# Fitting an antibody to a ubiquitin-like domain

A surface that mixes charged and nonpolar side chains poses a chemical problem: a binder must cover the greasy parts without leaving nearby charges stripped of water and unpaired. The site on this ubiquitin-like domain-containing protein from Myrtoideae spreads such a mixture across β-strands and a helix.

Target sequence: MAAPITSIGTERIDVRVRGQDDRILYFKINRTARLSRLFNIYCERRQLDVQTVQFLYEGNRITGNQTPQALGLEDGAELCAFVHQTGGGRQQHGHPISR

Starting antibody Fv: VH: EVQLVESGGGLVQPGGSLRLSCAASGFTLSDYEMHWVRQAPGKGLEWVAATVPSAGSTTYADSVKGRFTISADTSKNTAYLQMNSLRAEDTAVYYCARRSLDVDDEGPYWGQGTLVTVSS VL: DIQMTQSPSSLSASVGDRVTITCRASQSVSSYLAWYQQKPGKAPKLLIYSASTLQSGVPSRFSGSRSGTDFTLTISSLQPEDFATYYCQQYLDLWTFGQGTKVEIK

The two are predicted to dock like this:
């Protein structure tokens, strides 16, 4: 996996996050870092409140306390982000809900 | 040592085309987001385009959409800006820059720029 | 788009003066804000990134700070080589720049 020094080493992986509108953001993160770091940056870039967003990996909800290592994420892993609405909840889908 | 070296600027007539190159050394291009930023004579800085070379994704400023194409060749560790249908207002120094994809921030790194002059 | 409002557009100062330049983001950029110095005919030189982190090789008279969406570049004691144009930039999402502040000798 790539590392921050000349992209050599195995401690960092590429992770992409797909939003409901199919916009994809790309990140590198240390395998041992908490995913909350990635989730916070993703939400800042998308101007979302992180408390309203569900993150999924292969259809399963993941949380900010988990790490790529603990989840077994491989280089190039794709996460999905869905905005949770209070009026009935949003369903997890592999495609944009609206817009 | 990290370096970004832009080339391919020059004098071109309106409606013409140029291709700029941004040769990277000291790092692997596919690990970064690559950007072009321009500065017209006596003016401020204007973002032009970005690409994530590992994914091939691209984003453009409205002022250049449909006329400019950003790309990268990871085997040559080089990013490109193809500029078509050039206008006088495209006259500027064009800088390439990299941005880390890493959640651990490091500031943007800039090349030295290449001048593009669009004049009849 | 995240708009960066930089002020002042220009200022005149003497060697030894304390100089302050401000930049306001139209929405949160977290700490993803950079400050640049640019001299005529040269590329922008990175001074500060991550709002307050001094780039290696930059004199300690330069400092950056953040309060919410308001960012400040301070030169504690202006030197002759500091007469230049300064830009702020957010790099959280896409890139946008302040309009610049020209610092001139009085």
């Amino acid at each position: 996996m790539a590392a921050p020094i000349t992209s050599i080493g195995t401690e960092r992986i590429d992770v992409r996050v797909r939003g409901q509108d199919d916009r994809i953001l790309y990140f590198k993160i240390n395998r041992t870092a908490r995913l909350s770091r990635l989730f916070n940056i993703y939400c800042e870039r998308r101007q979302l409140d992180v408390q309203t967003v569900q993150f999924l990996y292969e259809g399963n909800r993941i949380t900010g306390n988990q790490t790529p290592q603990a989840l077994g994420l491989e280089d190039g892993a794709e996460l999905c982000a869905f905005v949770h609405q209070t009026g009935g909840g949003r369903q997890q889908h592999g495609h944009p809900i609206s817009r | 040592e990290v370096q970004l070296v832009e080339s391919g600027g020059g004098l071109v007539q309106p409606g013409g085309s140029l291709r700029l190159s941004c040769a990277a050394s000291g790092f692997t291009l596919s690990d970064y987001e690559m950007h072009w930023v321009r500065q017209a004579p006596g003016k401020g800085l204007e973002w032009v385009a970005a690409t994530v070379p590992s994914a091939g994704s691209t984003t453009y400023a409205d002022s250049v959409k449909g006329r400019f194409t950003i790309s990268a060749d990871t085997s040559k560790n080089t990013a490109y800006l193809q500029m078509n249908s050039l206008r006088a207002e495209d006259t500027a120094v064009y800088y390439c820059a990299r941005r880390s994809l890493d959640v651990d921030d490091e500031g943007p790194y800039w090349g030295q720029g290449t001048l593009v002059t669009v004049s009849s | 788009d995240i708009q960066m409002t930089q002020s002042p557009s220009s200022l005149s100062a003497s060697v030894g003066d304390r100089v302050t330049i401000t930049c306001r983001a139209s929405q949160s950029v977290s700490s993803y804000l950079a400050w640049y110095q640019q001299k005529p005919g040269k590329a922008p030189k990175l001074l500060i990134y991550s709002a307050s982190t001094l780039q290696s090789g930059v004199p300690s008279r330069f400092s950056g700070s953040r309060s919410g969406t308001d960012f400040t570049l301070t030169i504690s004691s202006l030197q002759p080589e500091d007469f230049a144009t300064y830009y702020c930039q957010q790099y959280l999402d896409l890139w946008t720049f302040g309009q610049g502040t020209k610092v001139e000798i009085k």

All structures and outcomes here are computed, so each verdict reflects a modelled interface and not an experiment. Antibody residues are marked HC (heavy chain) or LC (light chain), and unmarked residues belong to the target. Numbering runs sequentially along each chain, not by an antibody scheme.

At the start, HC Leu101 and HC Val103 in CDR-H3 form backbone hydrogen bonds with Lys28, while HC Asp102 and HC Asp104 pair with target arginines. CDR-H2 rests on Tyr26, and the light chain meets the helix at Glu44 and Arg45. Each candidate is made from, and compared with, the best design so far, called the baseline.

## HC R99L and HC L101V

Together, HC R99L and HC L101V are computed to be strongly unfavorable. In the baseline, HC Arg99 lies near the like-charged Arg45, and HC Leu101 rests against Tyr26 and Phe27. Removing a repulsion sounds helpful, but the candidate has no reliable modelled pose, and neither mutation can be blamed alone.

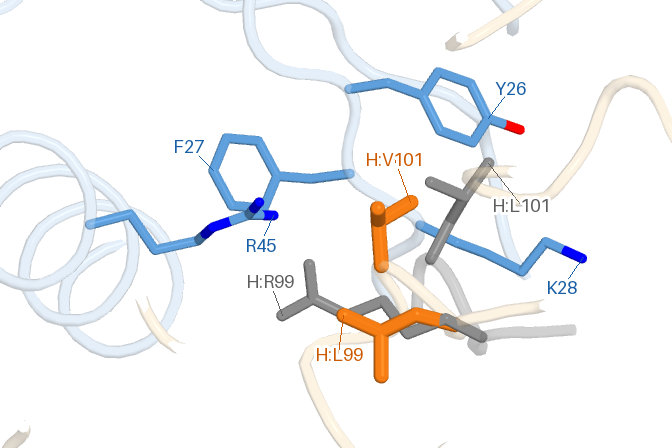
HC L101V and HC R99L are shown near Tyr26, Phe27, Lys28 and Arg45, with old side chains gray, new ones orange and target residues blue. Each close-up shows one of several predicted models, with close polar atoms joined by dashes; some don't hold up in repeat predictions, and the text doesn't count them.

## HC D104K and LC L92F

The pairing of HC D104K with LC L92F is also computed to be highly unfavorable. Lysine reverses a charge that pairs with Arg12 and Arg37, while phenylalanine enlarges a CDR-L3 side chain lying against Glu44 and Arg45. Repulsion and crowding are both plausible, but the predicted complex is too uncertain to distinguish them.

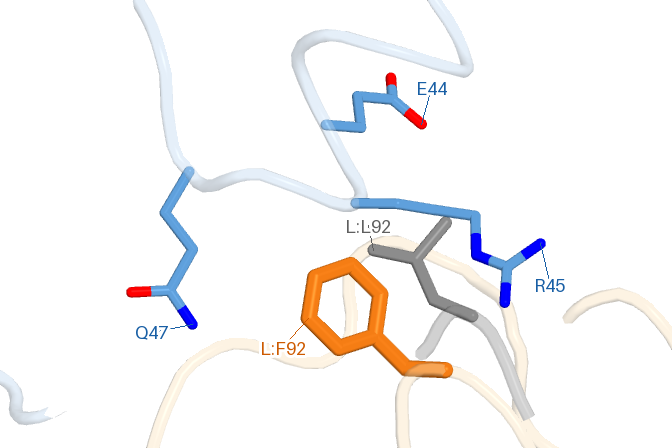
LC L92F is shown with Glu44, Arg45 and Gln47.

## LC L92Y

On its own, LC L92Y is computed to be strongly unfavorable. The leucine fits against Glu44 and Arg45, and its backbone hydrogen-bonds to Arg45. With tyrosine, no dependable pose emerges, which suggests that a rigid aromatic ring fits poorly against the helix.

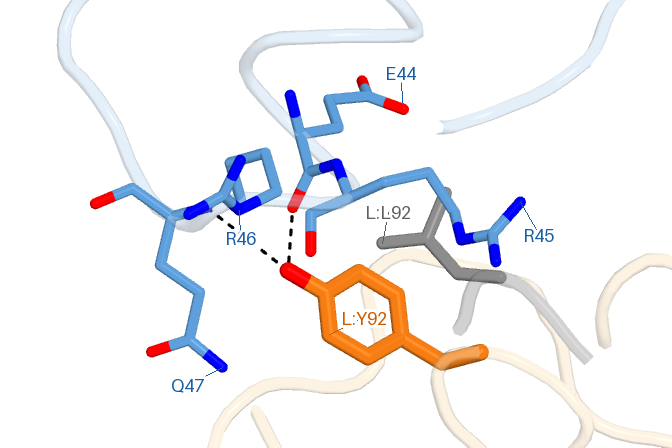
LC L92Y appears beside Glu44, Arg45, Arg46 and Gln47.

## HC L101W

HC L101W is computed to be unfavorable by a wide margin. The leucine covers Tyr26 and Phe27 while its backbone pairs with Lys28. Tryptophan may be too bulky for this arrangement, although its own contacts cannot be assigned with confidence.

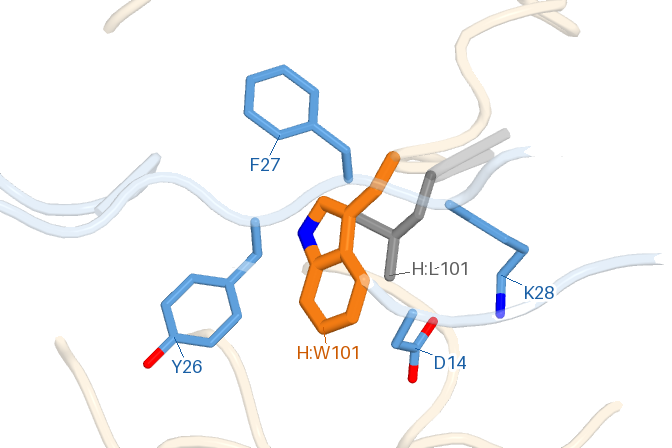
HC L101W is drawn with Asp14, Tyr26, Phe27 and Lys28.

## LC Y32W

LC Y32W, in CDR-L1, is computed to be favorable. Tyrosine only grazes Ile41 and Glu44, whereas tryptophan packs against Ile41 and hydrogen-bonds to Glu44. An indole offers both a broad nonpolar face and an NH donor, which seems to suit this mixed patch of helix. The mutation enters the baseline.

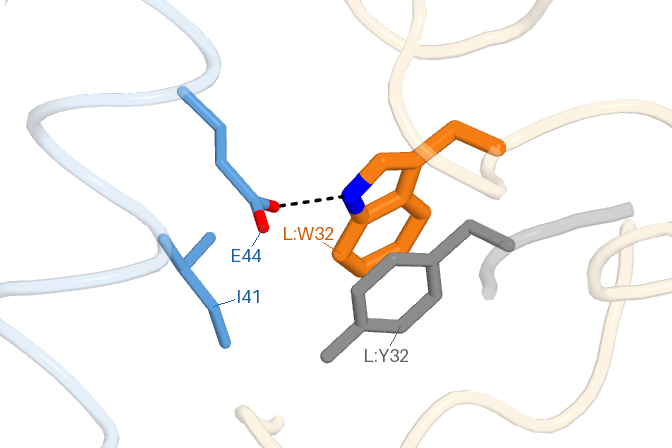
LC Y32W is shown next to Ile41 and Glu44.

## HC D104N and LC Q27M

The candidate carrying HC D104N and LC Q27M is computed to be favorable. Asparagine gives up the salt bridges to Arg12 and Arg37, keeping just a faint contact with Arg37. In CDR-L1, methionine brushes Gln47 as glutamine does. Elsewhere, HC Val103 gains packing against Arg37, and HC Asp102 loses packing against Arg12.

Salt bridges do not always repay the cost of desolvating their charges, but these contacts do not clearly explain the gain or assign it to either mutation. Both are carried forward.

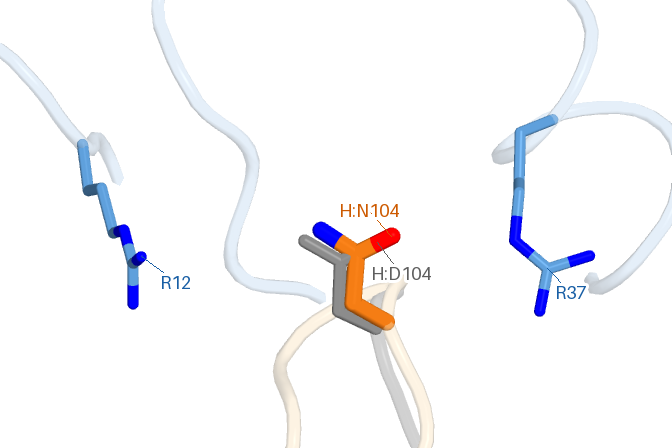
HC D104N appears with Arg12 and Arg37.

## LC W32Y

The reversion LC W32Y is computed to be unfavorable. Packing against Ile41 and the hydrogen bond to Glu44 fade to marginal contacts, supporting the value of tryptophan in the updated baseline too.

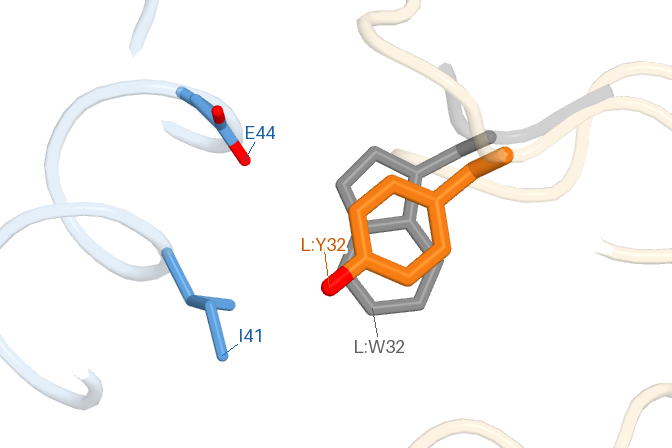
LC W32Y is drawn beside Ile41 and Glu44.

## HC D102E

Lengthening an acidic side chain through HC D102E is computed to be unfavorable. Glutamate keeps the Arg12 salt bridge and adds packing there, but the pose shifts, and HC Val103 loses both its Phe27 contact and its backbone hydrogen bond to Lys28. The extra methylene appears to preserve the charge pair at the expense of the loop's alignment.

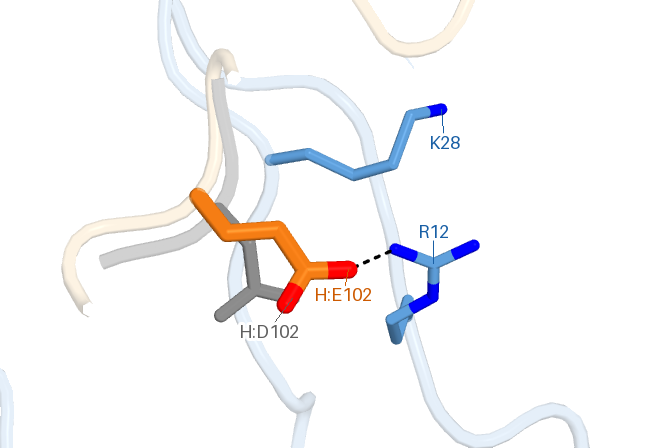
HC D102E is shown with Arg12 and Lys28.

## HC D102N

HC D102N is likewise computed to be unfavorable. Asparagine is similar in size but neutral, and the Arg12 salt bridge gives way to glancing contacts with Arg12 and Lys28. HC Val103 also loses its packing on Ile29, though HC Ser57 gains some on Tyr26. Taken with the glutamate result, this suggests that both charge and length matter here.

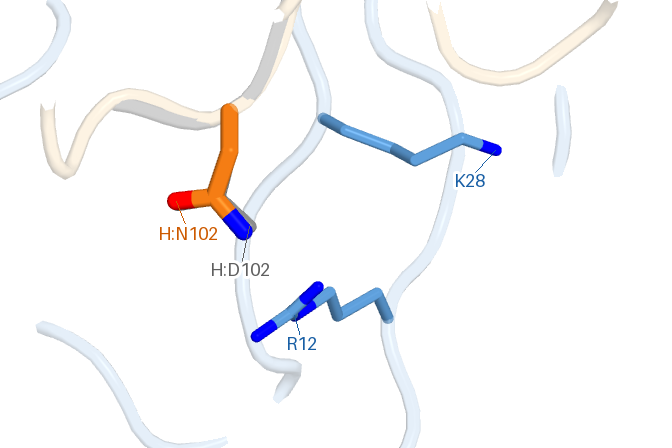
HC D102N appears alongside Arg12 and Lys28.

## HC L101I

The isomer swap HC L101I is computed to be unfavorable. The backbone hydrogen bond survives, but packing moves from Tyr26 and Phe27 to Phe27 and Lys28, and HC Val103 loses Phe27. Branching closer to the backbone probably leaves the side chain less able to cover Tyr26.

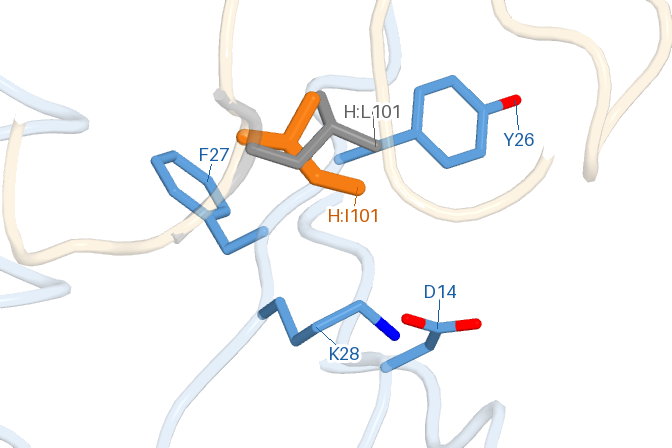
HC L101I is drawn among Asp14, Tyr26, Phe27 and Lys28.

## HC V52I and LC S30T

Combining HC V52I with LC S30T is computed to be unfavorable. Isoleucine in CDR-H2 still rests on Tyr26, threonine in CDR-L1 still packs against and hydrogen-bonds to Glu44, and HC Asp31 even gains a salt bridge to Arg12. The contacts do not explain this result.

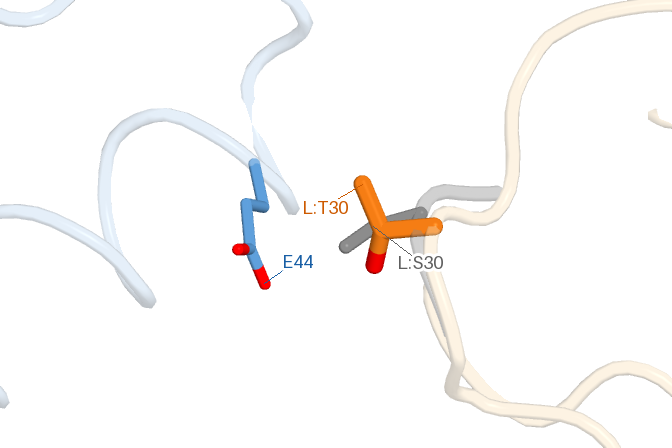
LC S30T is shown beside Glu44.

## LC M27Q and LC L92Y

LC M27Q together with LC L92Y is computed to be strongly unfavorable. The first restores glutamine at a position that only skims Gln47, and the second again replaces the leucine lying against Glu44 and Arg45. No trustworthy pose results. Tyrosine is the likelier cause, given its similar effect alone.

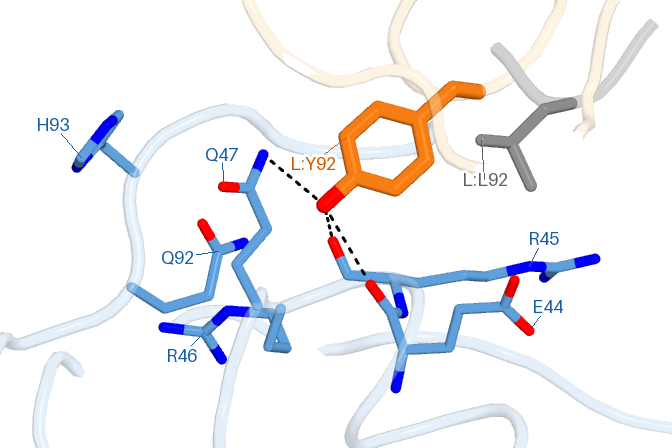
LC L92Y appears with target residues including Glu44, Arg45, Arg46 and Gln47.

## HC S54I and HC L101R

The combination of HC S54I and HC L101R is computed to be favorable. In CDR-H2, a serine with no consistent contact becomes an isoleucine that packs against Asp14 and Tyr26. HC Arg101 keeps the Tyr26 contact and the backbone bond to Lys28, and adds a salt bridge to Asp14. Arginine plausibly suits the site because its hydrocarbon stem can pack while its tip reaches the acid.

The apparent costs are a positive charge near Lys28 and the loss of Phe27 packing at HC positions 101 and 103. Both mutations join the baseline, with their separate contributions unresolved.

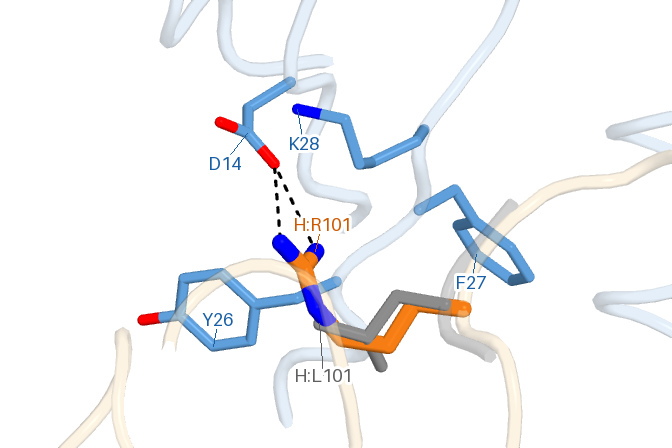
HC L101R is shown with Asp14, Tyr26, Phe27 and Lys28, the old binder superimposed on the new pose.

## HC A55S and LC L92S

Introducing serines through HC A55S and LC L92S is computed to be unfavorable. HC Ser55 adds a hydrogen bond to Tyr26. LC Ser92 keeps the backbone bond to Arg45 and trades leucine's packing for hydrogen bonds to Gln47 and the Glu44 backbone.

HC Ser57 and HC Arg101 gain contacts, but HC Ile54 loses Asp14 and Tyr26, and HC Asp102 stops packing against Lys28. New hydrogen bonds, which must compete with water, may not make up for the lost packing.

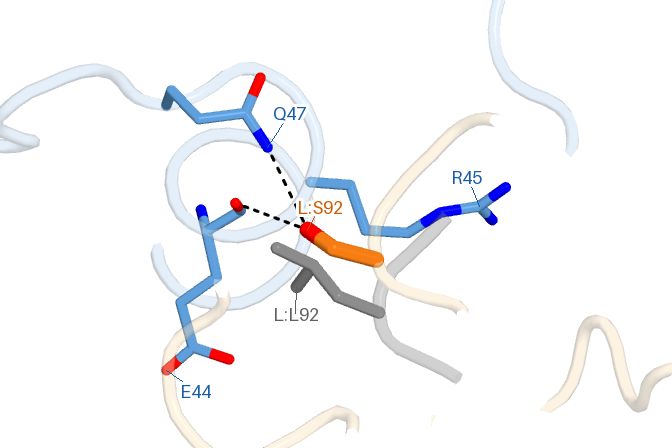
LC L92S is drawn with Glu44, Arg45 and Gln47.

## LC W32N

LC W32N is computed to be unfavorable. Asparagine loses Ile41 and scarcely reaches Glu44. Elsewhere, LC Asp93 gains packing on Arg45 while HC Asp102 loses it on Lys28. An amide can donate a hydrogen bond, but it seems to lack the reach and surface that the indole supplies.

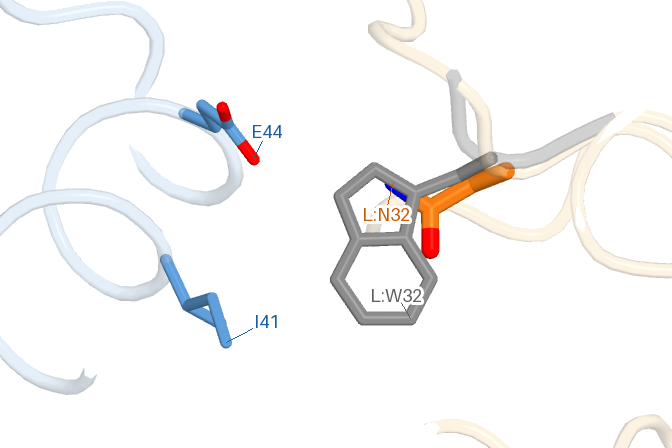
LC W32N appears near Ile41 and Glu44.

## HC R101W

The computed effect of HC R101W is strongly unfavorable. Tryptophan lies against Tyr26, Phe27 and Lys28 and retains the backbone bond, but forfeits the Asp14 salt bridge. HC Asp31 also loses its packing and salt bridge with Lys28, and HC Ile54 loses Asp14. Since tryptophan also fares badly in place of neutral leucine, its bulk is probably part of the problem.

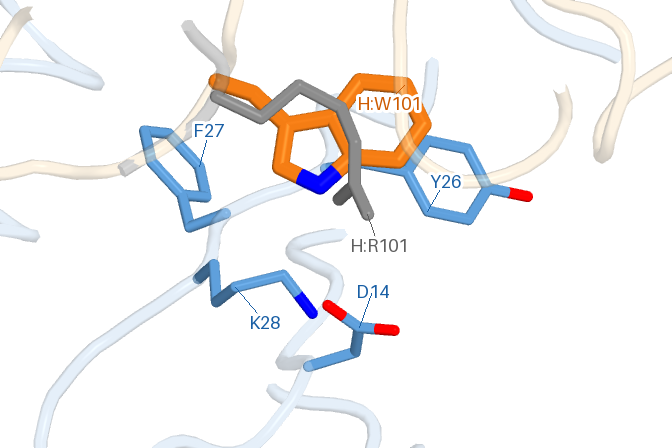
HC R101W is shown among Asp14, Tyr26, Phe27 and Lys28.

## HC S57Q

HC S57Q, in CDR-H2, is computed to be roughly neutral. Serine has no persistent contact, while glutamine reaches the Ile24 backbone with a hydrogen bond. That bond may only just repay the cost of ordering a flexible side chain. The baseline keeps serine.

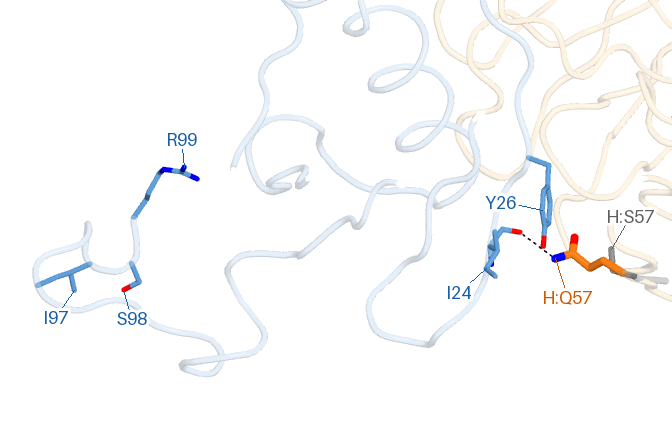
HC S57Q is drawn with target residues including Ile24 and Tyr26.

## HC T59H and HC R99Y

Jointly, HC T59H and HC R99Y are computed to be highly unfavorable. HC Thr59 in CDR-H2 has no stable target contact, HC Arg99 sits near Arg45, and the candidate cannot be placed reliably. Both candidates that replace HC Arg99 fare badly, hinting at a role in supporting CDR-H3, but each carries a second mutation.

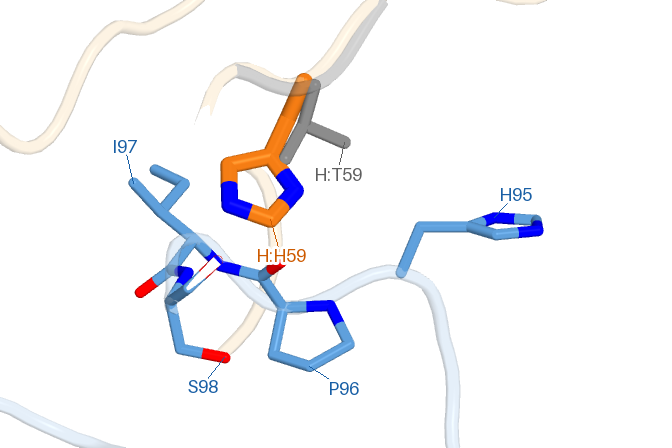
HC T59H is shown with His95, Pro96, Ile97 and Ser98, the candidate superimposed on the earlier design's pose.

## The resulting design

The best design carries HC S54I, HC L101R, HC D104N, LC Q27M and LC Y32W. It is computed to be far more favorable than the start, and its interface is predicted with confidence.

Its sequence: VH: EVQLVESGGGLVQPGGSLRLSCAASGFTLSDYEMHWVRQAPGKGLEWVAATVPIAGSTTYADSVKGRFTISADTSKNTAYLQMNSLRAEDTAVYYCARRSRDVNDEGPYWGQGTLVTVSS VL: DIQMTQSPSSLSASVGDRVTITCRASMSVSSWLAWYQQKPGKAPKLLIYSASTLQSGVPSRFSGSRSGTDFTLTISSLQPEDFATYYCQQYLDLWTFGQGTKVEIK

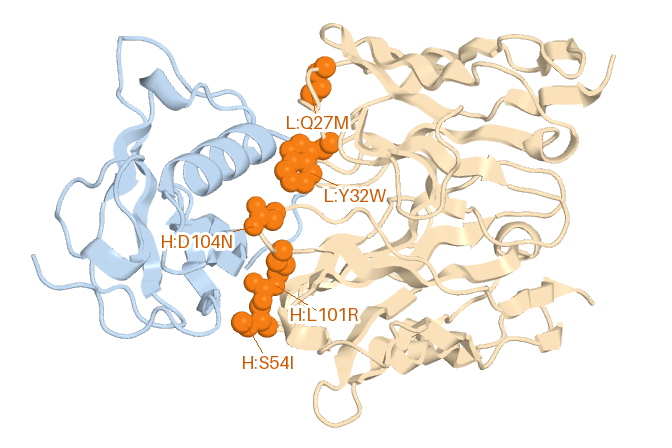
The whole complex is shown with the target pale blue, the binder pale orange and the side chains that differ from the start as orange spheres.

## What this target wants from a binder

Along the strands, the predictions favor a CDR-H3 that pairs its backbone with Lys28 through HC positions 101 and 103, with HC Val103 nestled among Ile29, Arg37, Leu38 and Ile41. They favor a short acid at HC 102 for Arg12, and HC Arg101 together with nonpolar HC Ile54 over Asp14 and Tyr26. HC Asp31 pairs with Lys28, while HC 104 can be neutral, at least alongside LC Met27.

Along the helix, they favor a large ring with a hydrogen bond donor at LC 32, where tryptophan serves both Ile41 and Glu44, and an aliphatic leucine at LC 92. LC Ser30 hydrogen-bonds to Glu44, LC Asp93 pairs with Arg23 and Arg45, and HC Glu33 also pairs with Arg45.

The predictions argue against aromatic rings at LC 92, tryptophan or β-branched residues at HC 101, and lengthening or neutralizing HC Asp102. More tentatively, they discourage replacing HC Arg99 or trading established packing for extra hydrogen bonds.